# Substitutions in a minibinder against a DUF5753 domain protein

The target is a DUF5753 domain-containing protein from Saccharopolyspora kobensis.

Target sequence: MRPMLVPGLLQTRGYTRALLPKLGVQADQIERYVNVRQVRQGILTQSDPVELIAYFDEAAFARSVGGPSVMAEQLRHLASAAERANITPRVIPFSAGAHTAMSGGFSVIEFIRDSPVAHVEQRHSGAFLSEKEDVQPFLDAIEILDEVALNQDDSLEVIESYVAKHESQE

Starting binder sequence: QPFFVEYIKLPARIPPEKIKDLIKKFEKAVEEIAENADPDDADELIAELEQEFIEELAEMAMEEAQQ

In silico complex, binder last:
Amino acid sequence: MRPMLVPGLLQTRGYTRALLPKLGVQADQIERYVNVRQVRQGILTQSDPVELIAYFDEAAFARSVGGPSVMAEQLRHLASAAERANITPRVIPFSAGAHTAMSGGFSVIEFIRDSPVAHVEQRHSGAFLSEKEDVQPFLDAIEILDEVALNQDDSLEVIESYVAKHESQE
Amino acid sequence: QPFFVEYIKLPARIPPEKIKDLIKKFEKAVEEIAENADPDDADELIAELEQEFIEELAEMAMEEAQQ
Repeated sequence: MRPMLVPGLLQTRGYTRALLPKLGVQADQIERYVNVRQVRQGILTQSDPVELIAYFDEAAFARSVGGPSVMAEQLRHLASAAERANITPRVIPFSAGAHTAMSGGFSVIEFIRDSPVAHVEQRHSGAFLSEKEDVQPFLDAIEILDEVALNQDDSLEVIESYVAKHESQE
Repeated sequence: QPFFVEYIKLPARIPPEKIKDLIKKFEKAVEEIAENADPDDADELIAELEQEFIEELAEMAMEEAQQ
């Protein structure tokens, strides 16, 4: 089972800290890794920031990674981050099932006036794809996600409902 | 299995040779995990590397935008 269900660019310190011991990171190095990840998130808040659209399977919000308090903080951060125009969380609701037609998560990075780079998430190995014809199926999948995912306002409403759920378990 | 998908749009391009070098670095790291790690741990280790790849690539693109 894959415990990371939030993009690194959107992780709170507490969420990142909860993941690192399972990766064998020594206790005296955990805060260094956490700090590096936090500093890198500045690409979302600097002038001329990157644009990030994140599609979440609704089930990703139900798991209490790091416990209810850590998860509630993570989901509150996600809702707060969405106040920025360049950050758009979208929820794939349970009812969307077969419409996503995907074997797992992935990331696509697109450059202005250049070929996109996709990374396909696979068990025990990843693939880094940089040719347009190799990446195009993932761009096509994103178009499907745009159709089946909740809009931004409805997605935020779902995120807030899971915040309340985890807070009730604190 | 729950999942997420990231779609990231960068304002600048990176020289292709820098992208190829970064991919080569991370493909080697993924291969080492696949060959050496406990199968139960490998998925999470690869997921962390994938996020690091995205973060380094985005940093590189922002540095190129400043030139």

All structures and binding effects described here come from a prediction model, and none has been measured in the laboratory.

1. Looking at F4L+E6Y, the predicted binding verdict is strongly unfavorable. Both positions lie in the binder's strand, which pairs with target strands on either side. The leucine keeps target P7 and F56 but gives up M4, L5 and V6. The tyrosine retains the backbone pairing but loses contact with target L52 and the hydrogen bond to S107. Either substitution could be responsible, and the starting design remains the parent sequence.

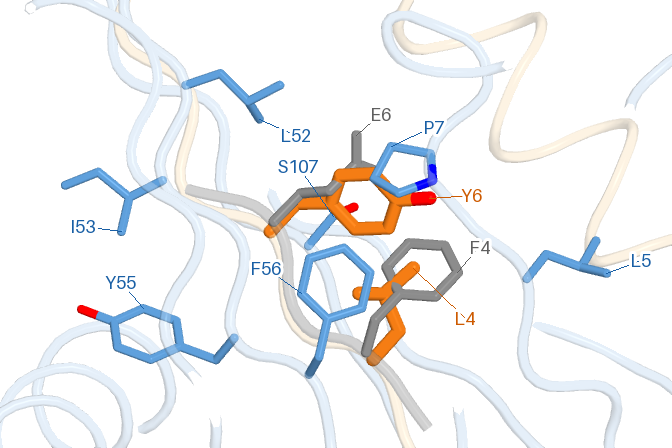
F4L+E6Y near target P7, L52, F56 and S107, with old side chains in gray, new ones in orange and target residues in blue. Only one of the repeated predictions is pictured each time, with dashes for its possible hydrogen bonds; some don't hold up in repeat predictions, and the text doesn't count them.

2. Q1S+E6D, compared with the parent sequence, produces much looser predicted binding. The binder's first residue only grazes the target before and after. Aspartate, a methylene shorter than glutamate, no longer reaches target L52 or hydrogen-bonds to S107. That makes position 6 the likelier culprit, though it is not isolated here.

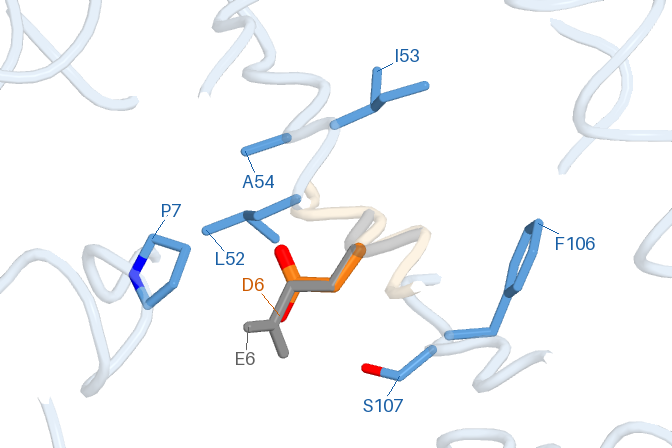
E6D with target P7, L52 and S107.

3. I8R, applied to this binder, yields a far looser binder in the model. The isoleucine rests against target L52 and I109 while its backbone pairs with V108 and E110. Arginine gives no reliable pose, so I can only infer that a long, charged side chain suits this hydrophobic site poorly.

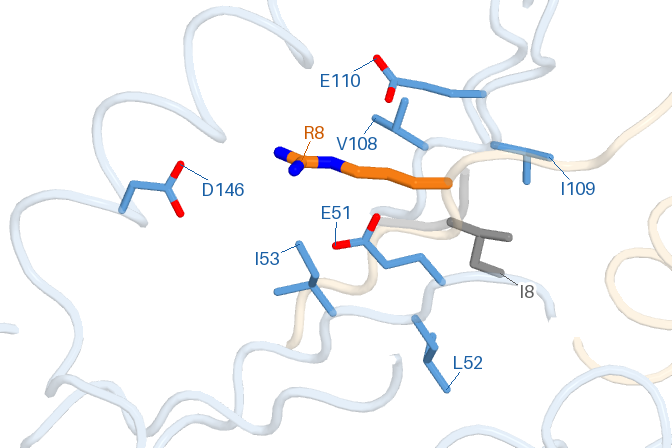
I8R among target L52, V108, I109 and E110.

4. The predicted interface for F4T is likely about as good as that of the parent sequence. The phenylalanine covers target M4 through P7 as well as F56, whereas threonine touches only F56. The ring appears dispensable, perhaps because a β-branched residue suits the strand. Binder E6 also loses its L52 contact and S107 hydrogen bond here, so those losses alone may not explain the first two variants. F4T is not kept.

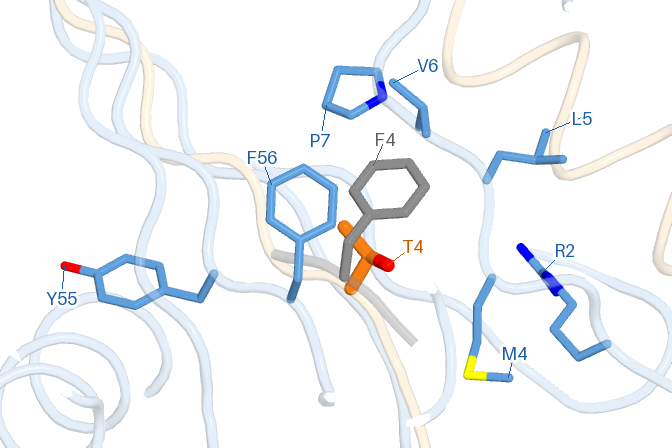
F4T beside target M4, L5, V6, P7 and F56.

5. If F3N+E59Q goes ahead, the parent sequence is expected to remain the better binder. In the binder's N-terminal loop, asparagine keeps the backbone hydrogen bond to target D57 but loses the ring's packing against D57, I92, M102 and G104. In the second helix, glutamine gives up a salt bridge to target R40. Lost hydrophobic burial is a plausible cause, but the two effects cannot be separated.

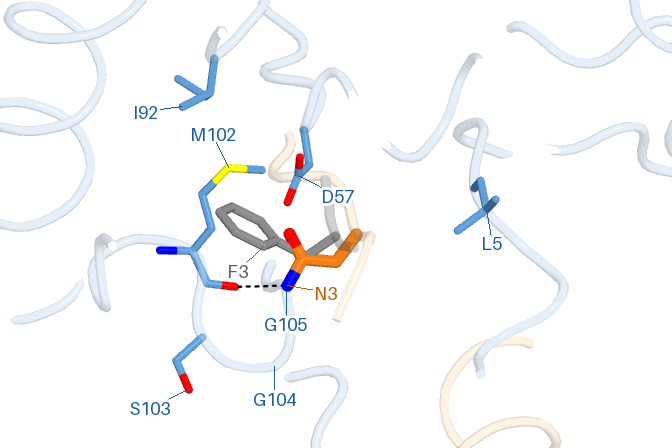
F3N near target D57, I92, M102 and G105.

6. E6Q yields a binder predicted to grip the target more firmly than the parent sequence does. Glutamine makes the same contacts as glutamate, packing against target P7, L52 and S107, hydrogen-bonding to S107 and pairing with the F106 and V108 backbone. The contacts therefore do not explain the gain, though a neutral amide may be cheaper to bury than a carboxylate. This variant becomes the parent sequence.

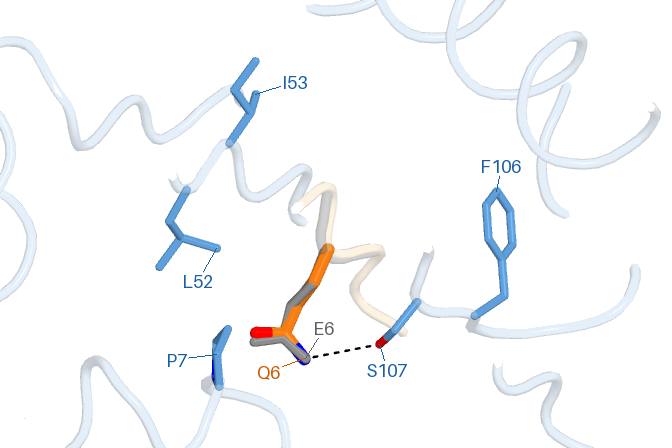
E6Q with target P7, L52, F106 and S107.

7. For V5K+E44N, the computed verdict on binding is strongly unfavorable. The valine sits against target Y55, F106 and L145. Lysine finds a hydrogen bond to the target G104 backbone, but loses the Y55 packing and brings a charge into a nonpolar site. On the second helix, asparagine trades a salt bridge with target K22 for a hydrogen bond to its backbone and leaves P3. I suspect the lysine, without a variant that isolates it.

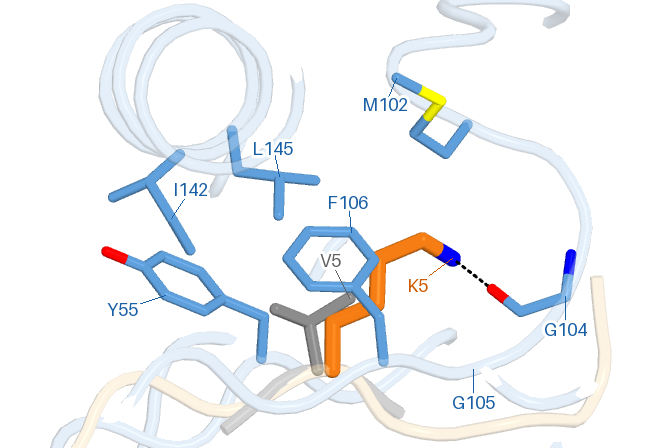
V5K among target Y55, G104, F106 and L145.

8. Set against the parent sequence, Y7R produces looser predicted binding. The tyrosine lies across target I53, V108, L139 and I142 and hydrogen-bonds to E110. Arginine forms a salt bridge with E110 but loses V108 and L139. In this background, the new charge pair apparently does not repay the lost packing.

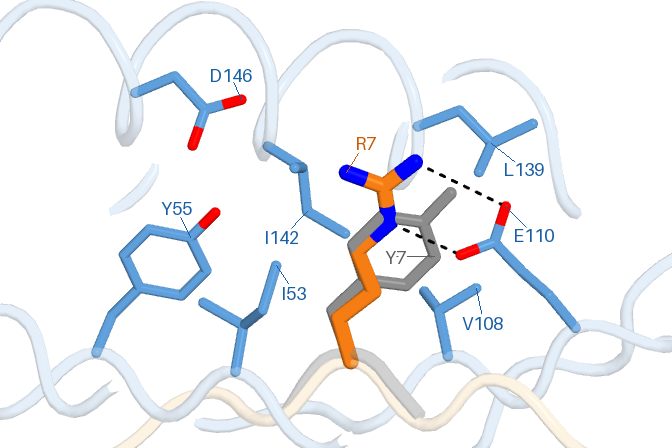
Y7R with target I53, V108, E110, L139 and I142.

9. F26Y gives a binder modelled as equivalent to the parent sequence. Either ring, projecting from the binder's first helix, packs against target F128, and the added hydroxyl finds no partner on the target. The parent sequence is unchanged.

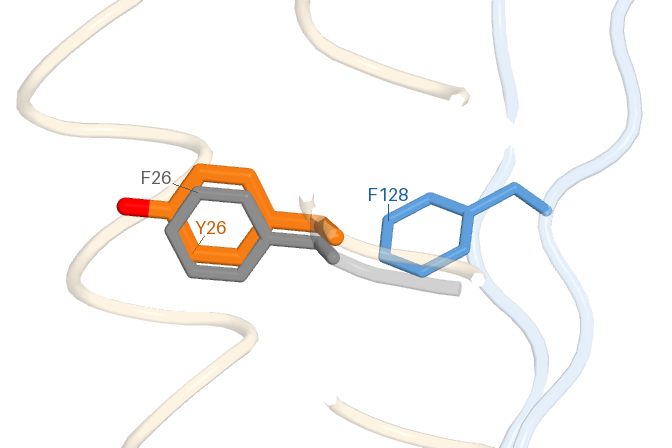
F26Y next to target F128.

10. With F4V+E59Y, the predicted interface is likely better than that of the parent sequence. Valine, a good strand former, keeps target P7 and F56 and touches M4 instead of L5 and V6. Tyrosine gives up the salt bridge to target R40 but still packs against that residue and adds I43, so the charge pair seems unnecessary. Neither substitution can take the credit alone, and both enter the parent sequence.

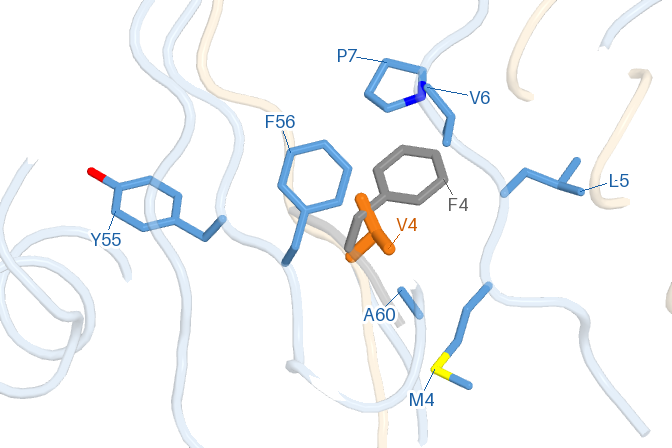
F4V beside target M4, P7 and F56.

11. With Y7R+E48L in place, the parent sequence is expected to be roughly matched as a binder. Arginine again bridges to target E110 and loses V108 and L139. On the second helix, leucine drops a hydrogen bond to target Y33 and a salt bridge to R37, and packs against L19 and L23. That hydrophobic contact may offset the arginine's earlier cost, but the parent sequence has also changed since then. Neither substitution is kept.

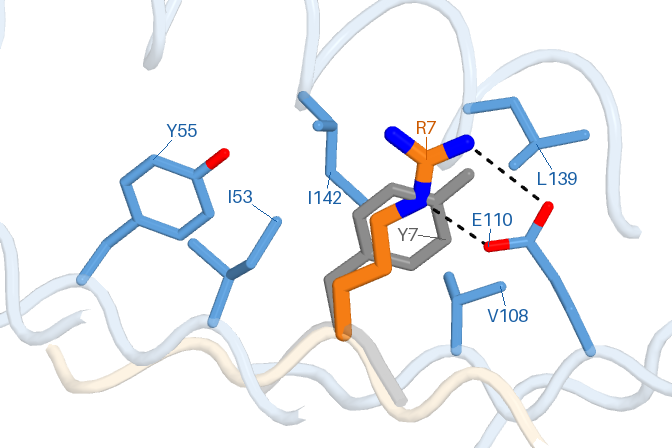
Y7R near target I53, E110 and I142.

12. E44H+A58L yields a binder predicted to grip the target about as firmly as the parent sequence. Histidine keeps target P3 but loses the salt bridge to K22. Further along the same helix, leucine reaches target I43 and I109, where alanine only brushed I43. The effects may cancel or both be small, and the pair is set aside.

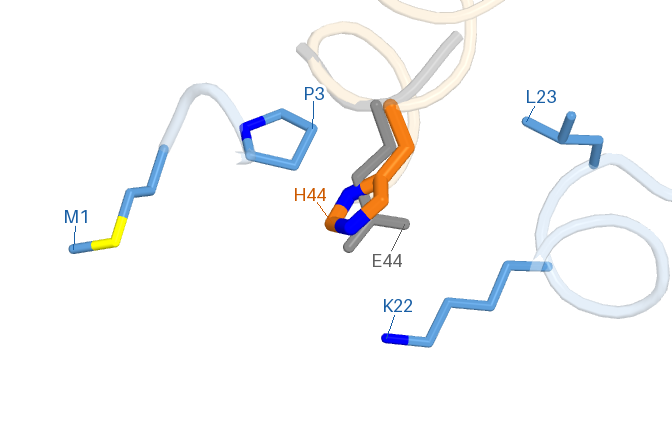
E44H with target P3 and K22.

13. Looking at Q51D, the predicted binding verdict is strongly unfavorable. This second-helix residue keeps its hydrogen bond to the target G8 backbone, shifts its packing from P7 to G8 and even gains a salt bridge to R37. Elsewhere, binder A12 loses its backbone bond to target I112. The contacts do not readily explain so large a drop, though holding a carboxylate against this target loop may carry a desolvation cost.

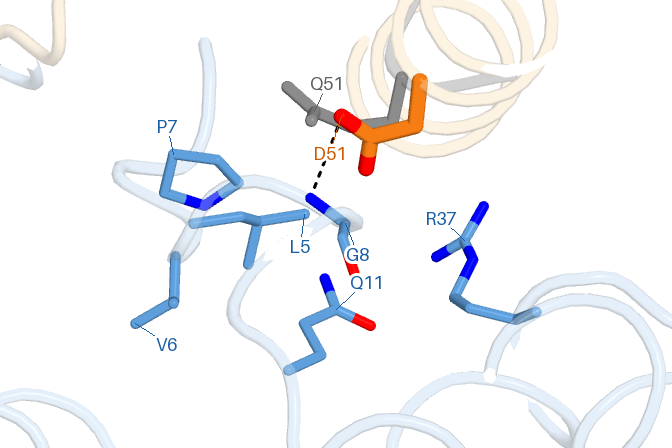
Q51D near target P7, G8 and R37.

14. L10V, compared with the parent sequence, produces equivalent predicted binding. At the end of the binder's strand, valine keeps target V50, F111 and the backbone bond to E110, but no longer reaches I109. Binder I8 and P11 both pick up target V50, which may compensate. The substitution is not adopted at this point.

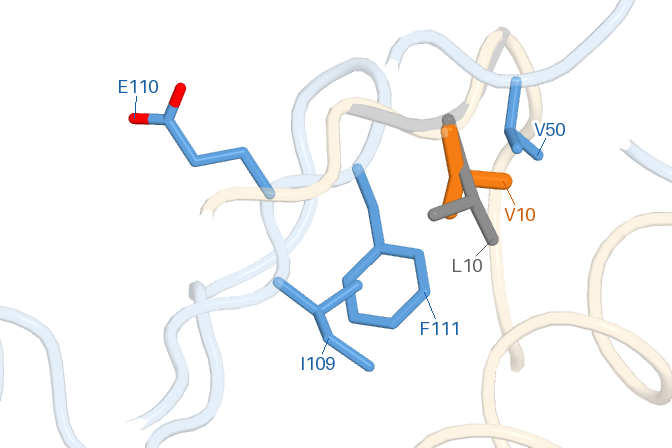
L10V among target V50, I109, E110 and F111.

15. F3I, applied to this binder, yields one computed to be on a par with the parent sequence. Isoleucine keeps the backbone bond to target D57 and the contact with G104, and exchanges I92, M102 and L145 for H99 and G105. A different hydrophobic side chain can apparently serve here. The parent sequence retains F3.

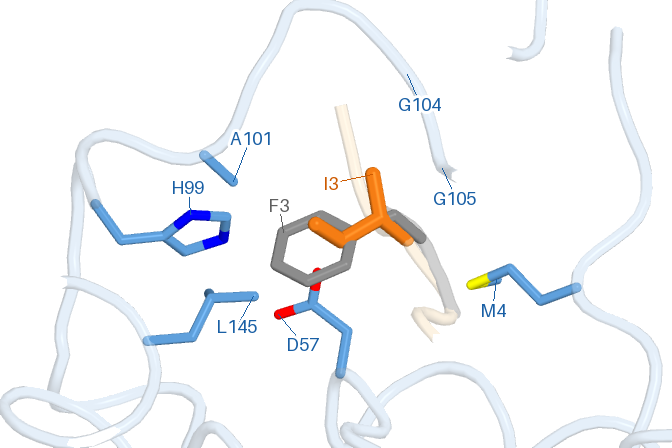
F3I with target D57, H99, G104 and G105.

16. The predicted interface for L10V+I54V is likely better than that of the parent sequence. V10 behaves as before, holding target V50 and F111 and releasing I109. In the second helix, I54 packs against target S107 and I109, which V54 scarcely reaches. Since L10V alone was neutral, the gain points to I54V or to the combination. The contacts do not explain it, though relief of crowding is possible. Both substitutions are carried forward.

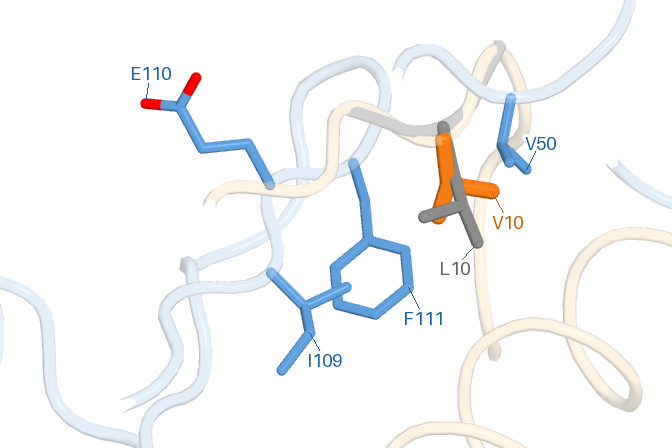
L10V beside target V50, I109 and F111.

The best design overall carries F4V+E6Q+L10V+I54V+E59Y. It is predicted to bind far better than the starting design, with a confidently modelled interface.

Final binder sequence: QPFVVQYIKVPARIPPEKIKDLIKKFEKAVEEIAENADPDDADELIAELEQEFVEELAYMAMEEAQQ

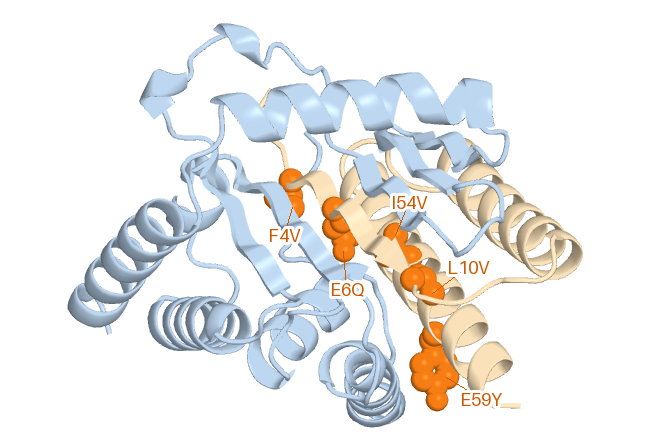
The final complex, with the target in pale blue, the binder in pale orange and side chains that differ from the start as orange spheres.

The predictions favor a binder that lays a strand between two target strands, pairing with E51, I53 and Y55 on one side and V108 and E110 on the other. On that strand they favor valine at position 5 against target Y55, F106 and L145, tyrosine at 7 across I53, V108, L139 and I142, and isoleucine at 8 against L52 and I109. At 6, neutral glutamine does best among the residues tried. Positions 4 and 10 can be as small as valine, and loop position 3 accepts phenylalanine or isoleucine.

From the helices, the predictions favor glutamine at binder position 51 beside target G8, and accept either phenylalanine or tyrosine at 26 against target F128. Valine at 54 and tyrosine at 59 belong to the best design, though each was tried only with a partner substitution.

The predictions argue against arginine at 8 and aspartate at 51 and, less firmly, against arginine at 7. Lysine at 5, tyrosine or aspartate at 6 and asparagine at 3 are suspect, but appeared only in pairs. No variant that gives a substituted residue a new salt bridge improves predicted binding, so the modelled preference is for well-fitted, uncharged side chains along the paired strand.